# Nanobody variants against Pyrobaculum aerophilum MoaC

A tyrosine on one of the target's helices, directly after a pair of lysines, offered an aromatic surface in a site rich in charged side chains. The target was the probable cyclic pyranopterin monophosphate synthase (MoaC) of Pyrobaculum aerophilum, and the binder was a nanobody (VHH).

Target sequence: MIVDISKKPDVFRYARASANADVKKCNTAVAAKAATVASRYLPFLHPLPLSATAWCKDGKFYVEGIAHWQTGVEMDVLFGVLVGLLGSGAVKIENLRVEIKQKQTTPPIIENVNTSEAPITREGDLVASAYGRMKVVNLDIVKNPVEKGHPIYAAQTAAALNAKRLCELLGGPCPSVQHFKIEIITSDSVEVRTFIKARDITPAPEALFSAGVALLTIWDMIKKYEKDENGQYPYTYISELHLD

Starting nanobody: EVQLVESGGGLVQPGGSLTLSCAASGFTFSSYDLAWYRQAPGKKRELVAIINEGGQIVYMKSVKGRFTISRDNAKNSVYLQMNSLRAEDTAVYYCAAEWGETMIDYWGQGTLVTVSS

Co-folded model of the target and the binder:
Amino acid sequence: MIVDISKKPDVFRYARASANADVKKCNTAVAAKAATVASRYLPFLHPLPLSATAWCKDGKFYVEGIAHWQTGVEMDVLFGVLVGLLGSGAVKIENLRVEIKQKQTTPPIIENVNTSEAPITREGDLVASAYGRMKVVNLDIVKNPVEKGHPIYAAQTAAALNAKRLCELLGGPCPSVQHFKIEIITSDSVEVRTFIKARDITPAPEALFSAGVALLTIWDMIKKYEKDENGQYPYTYISELHLD
Amino acid sequence: EVQLVESGGGLVQPGGSLTLSCAASGFTFSSYDLAWYRQAPGKKRELVAIINEGGQIVYMKSVKGRFTISRDNAKNSVYLQMNSLRAEDTAVYYCAAEWGETMIDYWGQGTLVTVSS
């Protein structure tokens, strides 16, 4: 279910997300673009007119966004960070989190900064596996249906669909997916493992992307239970996401 | 003008019961998720229970089985029945309203619950 917001008023919505990754070149153009179209990939997000900016500093990659709209933008900027890091060639991502989100009655100004692009190379094995782990406050909620559906089953479906769609965001050649498998378990956290076979080029970025999409789908479905009194997520974040 | 006004807080002995009420005005009550949060001294405000517009309920682990949230859309009110109270339940309790969002739209002023022997 996409939640009914038809009567909710527009306000200015701001969020900033970040993650740690060791990348040589930051693909900030891809990150900003991905944030603006996140609702096409994360199945329960409302579409919105997002303005987004990305940068990297001191081993961290950032995306911030603003919209004058009915819904918040934290999931969109998280998606921007994920895609931006994959477009920067990251094979290990840590602490993908919302740093801050806000709503306000007056417009903040986000000006485009200099953007950079770097095409990723698709050399590597034609079989790839990825692992991701997300810290959550409410594991019991993840195990049961919520108003939007069942978080685990929704995440499995979203990951499978998205395993074929990363190249829409990055450009360049797309792997021909021949097999996709995902396992999601709940221990003291939410853990995901993806496995992909492809025909012609490595699906390593797609293994990471589908794992990240699974975790972000779960996060989006449970976020009303995870936030604190200020709408922040001090204890909810993707702690690790890496190739096996 | 939006208002959420809590009542029913007070002093109670361990094992006792209290009912909190929150009266709402100034918005379409039936369209909102209603929640109770609490803040103990020196701690951050935490979610206790939530009831969505369709009547689905989620309790946090610390209160499940002891607390019951309910809503009455005809009276624009949300309630928290607290049973088997413990010292660690001592807090200011806040009513909150949210419409399908990641941020609370409206807060009440809070009502104090003290559990002490």

All structures here were modelled, and every outcome came from a computed assessment of the interface, with no affinity measured. Each round made one replacement in the template, meaning the best design up to that point. Residues are numbered sequentially along each chain, without an antibody numbering scheme.

## Round 1: Glu98→Asp

Glu98→Asp, in the binder's CDR3, scored about level with the template. Both acids formed a salt bridge with target Lys227, which suggested that the shorter reach was enough. Nearby, binder Trp99 lost contact with target Asp4 and Ile5 and met Pro9 instead, at no evident net cost. The template kept Glu98.

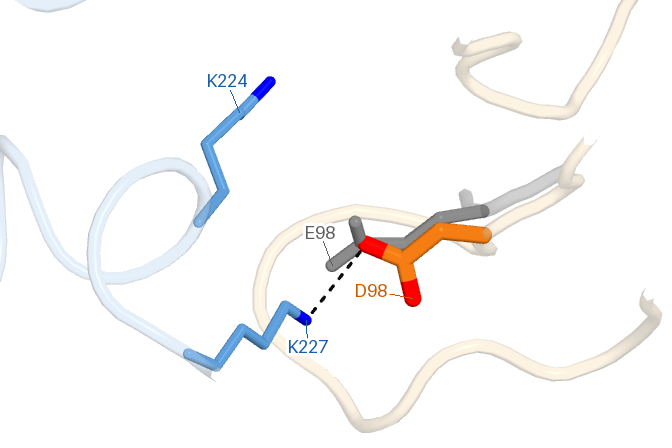
Glu98→Asp beside target Lys224 and Lys227, with the old side chain in gray, the new one in orange and target residues in blue. The close-ups each come from a single predicted structure, whose polar contacts are dashed; a bond that most other predictions lack is treated as absent in the text.

## Round 2: Ile50→Thr

Predicted affinity was essentially unchanged by Ile50→Thr in CDR2. Isoleucine had rested against target Lys224 and the helical tyrosine, Tyr225, whereas the smaller threonine reached only Tyr225. Binder Asp33 settled against target Lys224, and binder Met60 against target Ile141 and Tyr225, perhaps making up the difference. The replacement was not carried forward.

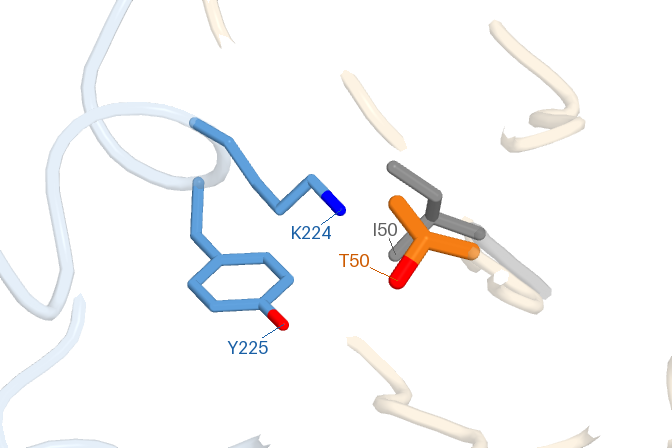
Ile50→Thr with target Lys224 and Tyr225.

## Round 3: Ile50→Met

At the same position, Ile50→Met probably decreased predicted affinity. The variant could not be placed reliably on the target, so the fate of the contacts with Lys224 and Tyr225 was unknown. A flexible, unbranched chain may have presented a less defined surface than isoleucine did. Ile50 stayed.

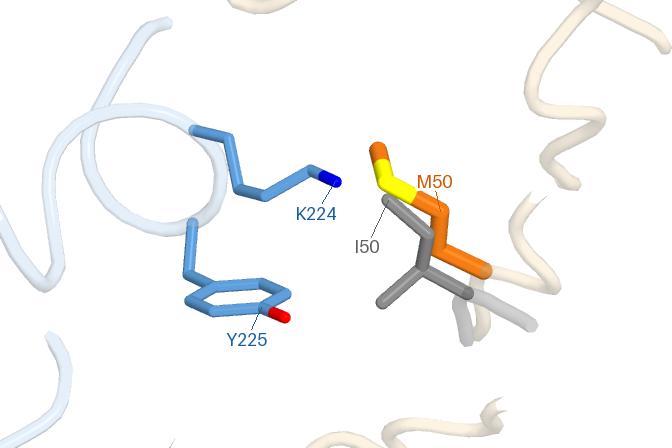
Ile50→Met near target Lys224 and Tyr225.

## Round 4: Ile50→Trp

Ile50→Trp scored above the template. Tryptophan touched the same target residues as isoleucine, Lys224 and Tyr225, but its broad, rigid ring plausibly covered the lysine's hydrocarbon stem and the tyrosine more fully. Elsewhere, binder Glu101 gained a salt bridge to target Lys223, while binder Trp99 drew away from target Asp4 and Ile5, and binder Met103 from target Lys103. The Trp50 design became the template.

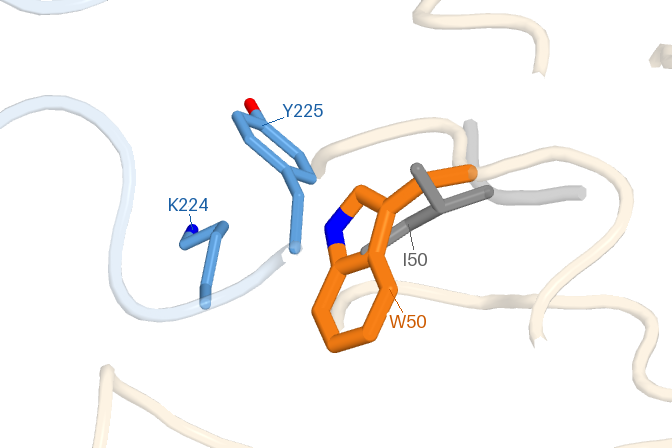
Ile50→Trp alongside target Lys224 and Tyr225.

## Round 5: Gln56→Asn

The CDR2 replacement Gln56→Asn was expected to hurt binding. Either amide lay against target Glu147, so the local contact did not explain the result. More distant changes were mixed: binder Trp99 lost its backbone hydrogen bond to target Lys8 and made one to Lys103, and binder Arg45 parted from target Glu229. Gln56 was retained.

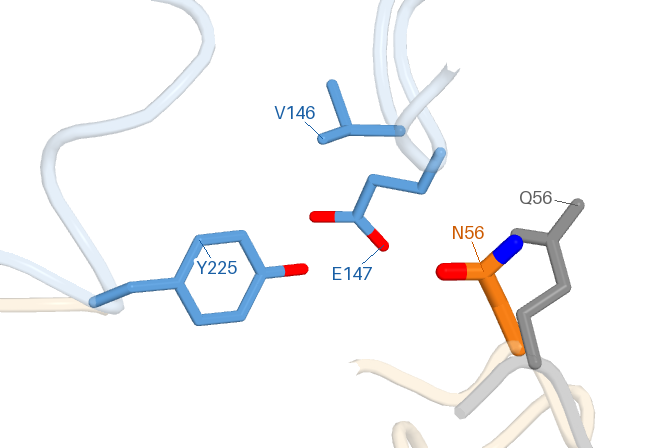
Gln56→Asn with target Val146, Glu147 and Tyr225.

## Round 6: Trp50→Leu

With Trp50→Leu, predicted affinity decreased sharply. The indole had covered target Lys224 and Tyr225, and the leucine variant gave no trustworthy model of the complex. Since threonine had matched isoleucine while methionine probably fell short, shape seemed to matter more here than hydrophobicity alone. Trp50 remained in the template.

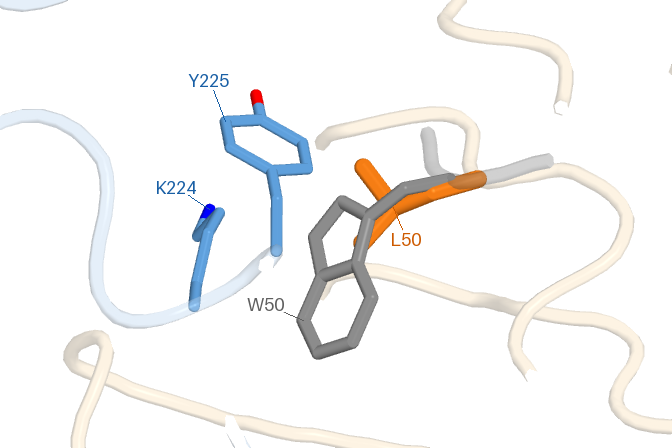
Trp50→Leu next to target Lys224 and Tyr225.

## Round 7: Thr102→Ile

Thr102→Ile, in CDR3, scored far below the template. Threonine had touched target Arg13, and its backbone had hydrogen-bonded to target Lys101 and Lys227. The variant's binding mode was too uncertain to interpret. Isoleucine kept the branching but traded the hydroxyl for extra hydrocarbon, which may have suited these polar surroundings poorly. Thr102 was kept.

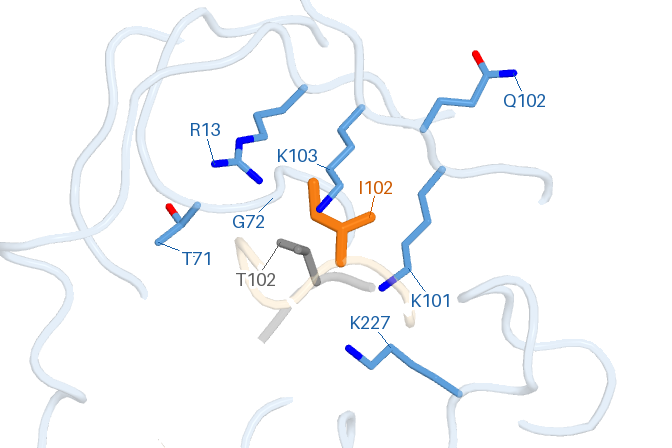
Thr102→Ile among target residues including Arg13, Gly72, Lys101 and Lys227.

## Round 8: Glu101→Gln

One position earlier in CDR3, Glu101→Gln was expected to hurt severely. Glutamate had formed salt bridges with target Lys148 and Lys223 and touched Val3, although it also sat near the acidic Glu147 and Asp220. No dependable arrangement emerged for the glutamine variant. Because the two side chains are nearly the same size, the lost charge was the likely cause, implying that attraction to the lysines outweighed repulsion from the acids. The template held on to Glu101.

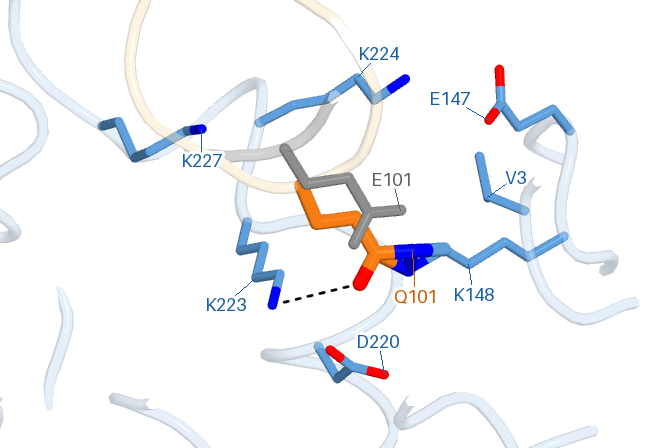
Glu101→Gln with target residues including Glu147, Lys148, Asp220 and Lys223.

## Round 9: Met103→Phe

Predicted affinity increased greatly with Met103→Phe in CDR3. Methionine had lain along the target strand at Lys101 and Gln102. Phenylalanine kept those contacts and extended to target Lys103 and the loop residues Asn230 and Gly231. Its flat ring appeared to fill the space between strand and loop, where a glycine allows close approach to the backbone. Binder Glu101 also gained contact with target Lys224. Phe103 joined Trp50 in the template.

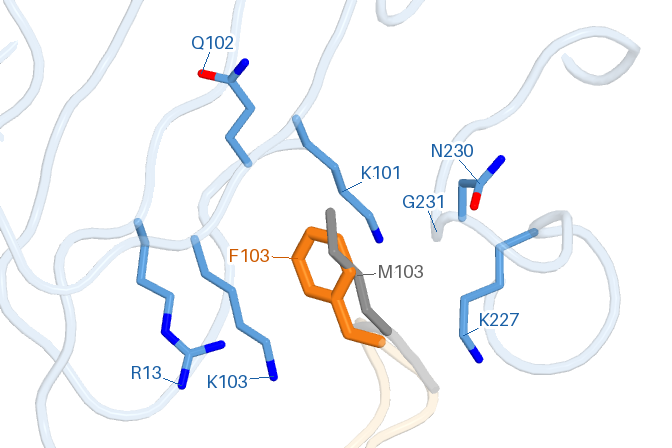
Met103→Phe amid target residues including Lys101, Gln102, Lys103, Asn230 and Gly231.

## Round 10: Phe103→Asp

The Phe103→Asp variant scored far below the template. Aspartate made salt bridges with target Lys101 and Lys227 and still touched Gly231, but it gave up the ring's contacts with target Gln102, Lys103 and Asn230. Binder Trp99 also lost its backbone hydrogen bond to target Lys8. The new charge pairs apparently could not repay the lost packing and the cost of stripping water from a carboxylate. Phe103 stayed.

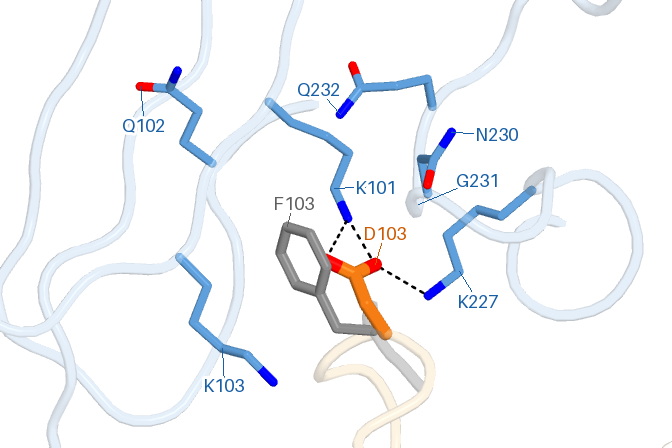
Phe103→Asp near target residues including Lys101, Lys227, Asn230 and Gly231.

## Round 11: Trp99→Tyr

Trp99→Tyr, in CDR3, was expected to help. Tryptophan had leaned on Lys7 and Lys8 in the target's N-terminal loop and hydrogen-bonded to the backbone of Asp4. Tyrosine kept the lysine contacts, nestled against Asp4 and Ile5, and hydrogen-bonded to Asp4 and the backbone of Lys7. The bond from the binder's backbone to Lys8 persisted. A side chain less bulky than indole may simply have fitted this loop better, so the new bonds were not necessarily the cause. Tyr99 entered the template.

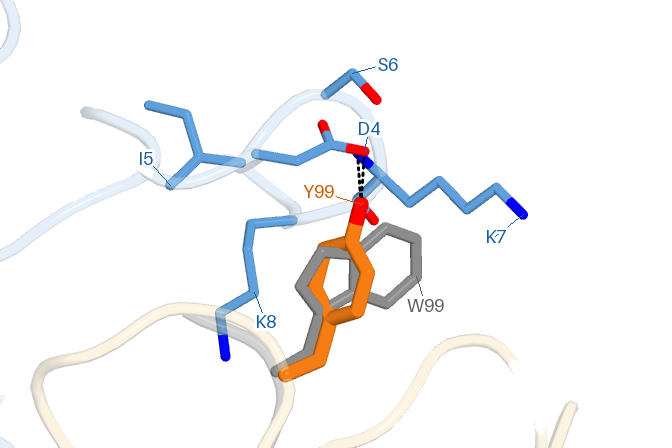
Trp99→Tyr beside the target segment from Asp4 to Lys8.

## Round 12: Val58→Trp

A large decrease in predicted affinity followed Val58→Trp in CDR2. Valine had sat against target Ile141 and Tyr225, a hydrophobic patch well matched to a compact aliphatic group. Modelling did not settle on a convincing complex for the variant, so crowding by the much larger ring was only a plausible explanation. Val58 was retained.

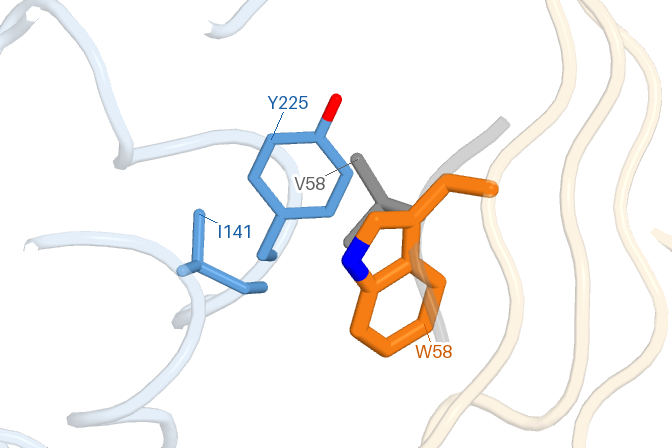
Val58→Trp with target Ile141 and Tyr225.

## Round 13: Tyr99→Met

Tyr99→Met scored on a par with the template. Methionine preserved the contacts with target Lys7 and Lys8, including the backbone hydrogen bond to Lys8, but lacked tyrosine's other hydrogen bonds and its contacts with Asp4 and Ile5. The tie suggested that these extras contributed little, and that lying along the lysines without tryptophan's bulk mattered more. The template kept Tyr99.

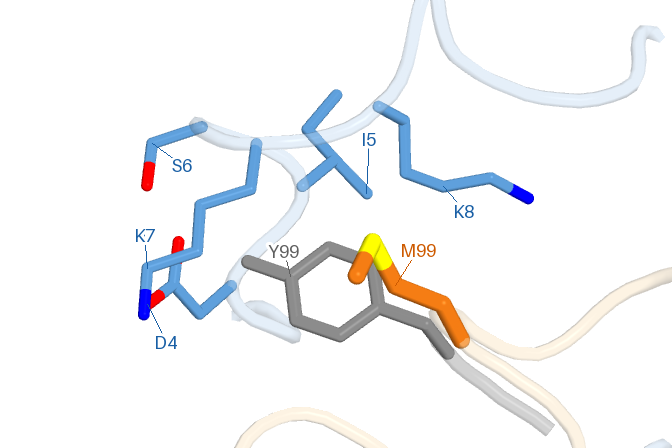
Tyr99→Met alongside target Asp4, Ile5, Ser6, Lys7 and Lys8.

## Round 14: Thr102→Tyr

Thr102→Tyr decreased predicted affinity. In this template, threonine touched target Gly72 and made a backbone hydrogen bond to target Lys101. Tyrosine preserved both, spread over target Arg13, Lys101 and Lys103, and bonded to the backbone of Gln102. However, the salt bridges from binder Glu101 to target Lys223 and from binder Asp105 to target Lys8 disappeared, as did the bond from binder Tyr99 to target Asp4. The same losses had been tolerated in round 13, so they did not fully explain the result. Taken with the isoleucine variant, it hinted that CDR3 accommodated larger residues poorly here. Thr102 stayed.

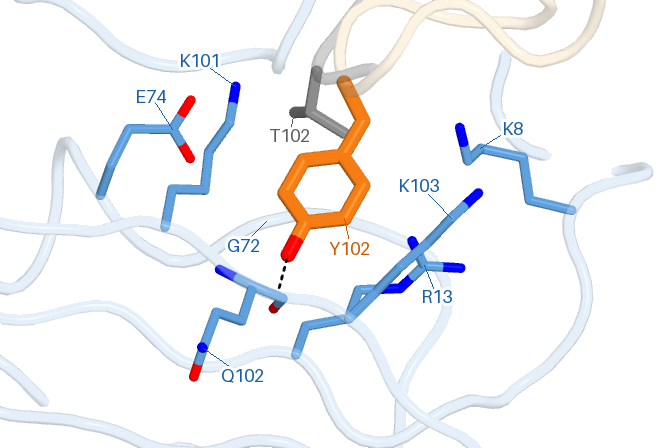
Thr102→Tyr among target residues including Arg13, Gly72, Lys101, Gln102 and Lys103.

## The top-ranked design

The best design combined Ile50→Trp, Trp99→Tyr and Met103→Phe. It scored far above the starting nanobody, and its interface was predicted with confidence.

Final nanobody: EVQLVESGGGLVQPGGSLTLSCAASGFTFSSYDLAWYRQAPGKKRELVAWINEGGQIVYMKSVKGRFTISRDNAKNSVYLQMNSLRAEDTAVYYCAAEYGETFIDYWGQGTLVTVSS

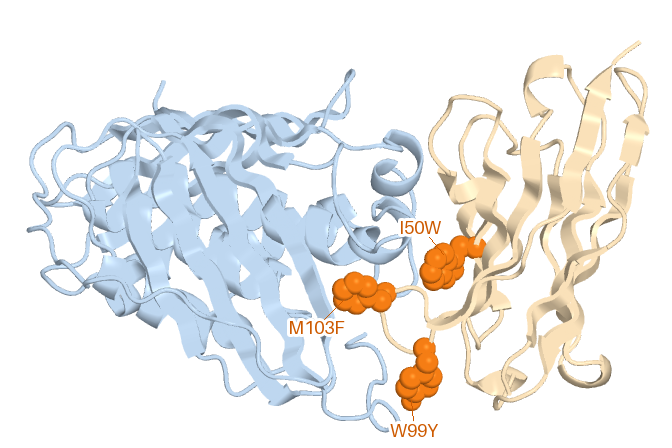
The whole final complex, with the target in pale blue, the binder in pale orange and the side chains that differ from the start as orange spheres.

## What the predictions favored

The predictions favored aromatic rings at two binder positions. Phe103, between the target's Lys101–Lys103 strand and its Asn230–Gly231 loop, gave the largest gain. Trp50 covered target Lys224 and Tyr225, with a compact Val58 meeting Ile141 and the same tyrosine. At binder position 99, tyrosine and methionine served about equally against target Lys7 and Lys8, and tyrosine outscored tryptophan.

Negative charge was favored at particular places on this lysine-rich surface. Binder Glu101 appeared to need its charge, facing target Lys148 and Lys223, and either acid at binder position 98 paired with target Lys227. Among the polar binder residues, the small Thr102 and the longer amide of Gln56 were preferred to the alternatives tried.

The models argued against leucine, and probably methionine, at binder position 50, and against asparagine at 56, tryptophan at 58, glutamine at 101, and isoleucine or tyrosine at 102. They also disfavored aspartate at 103, where a well-fitted ring scored far above an acid even though the acid found lysines to pair with.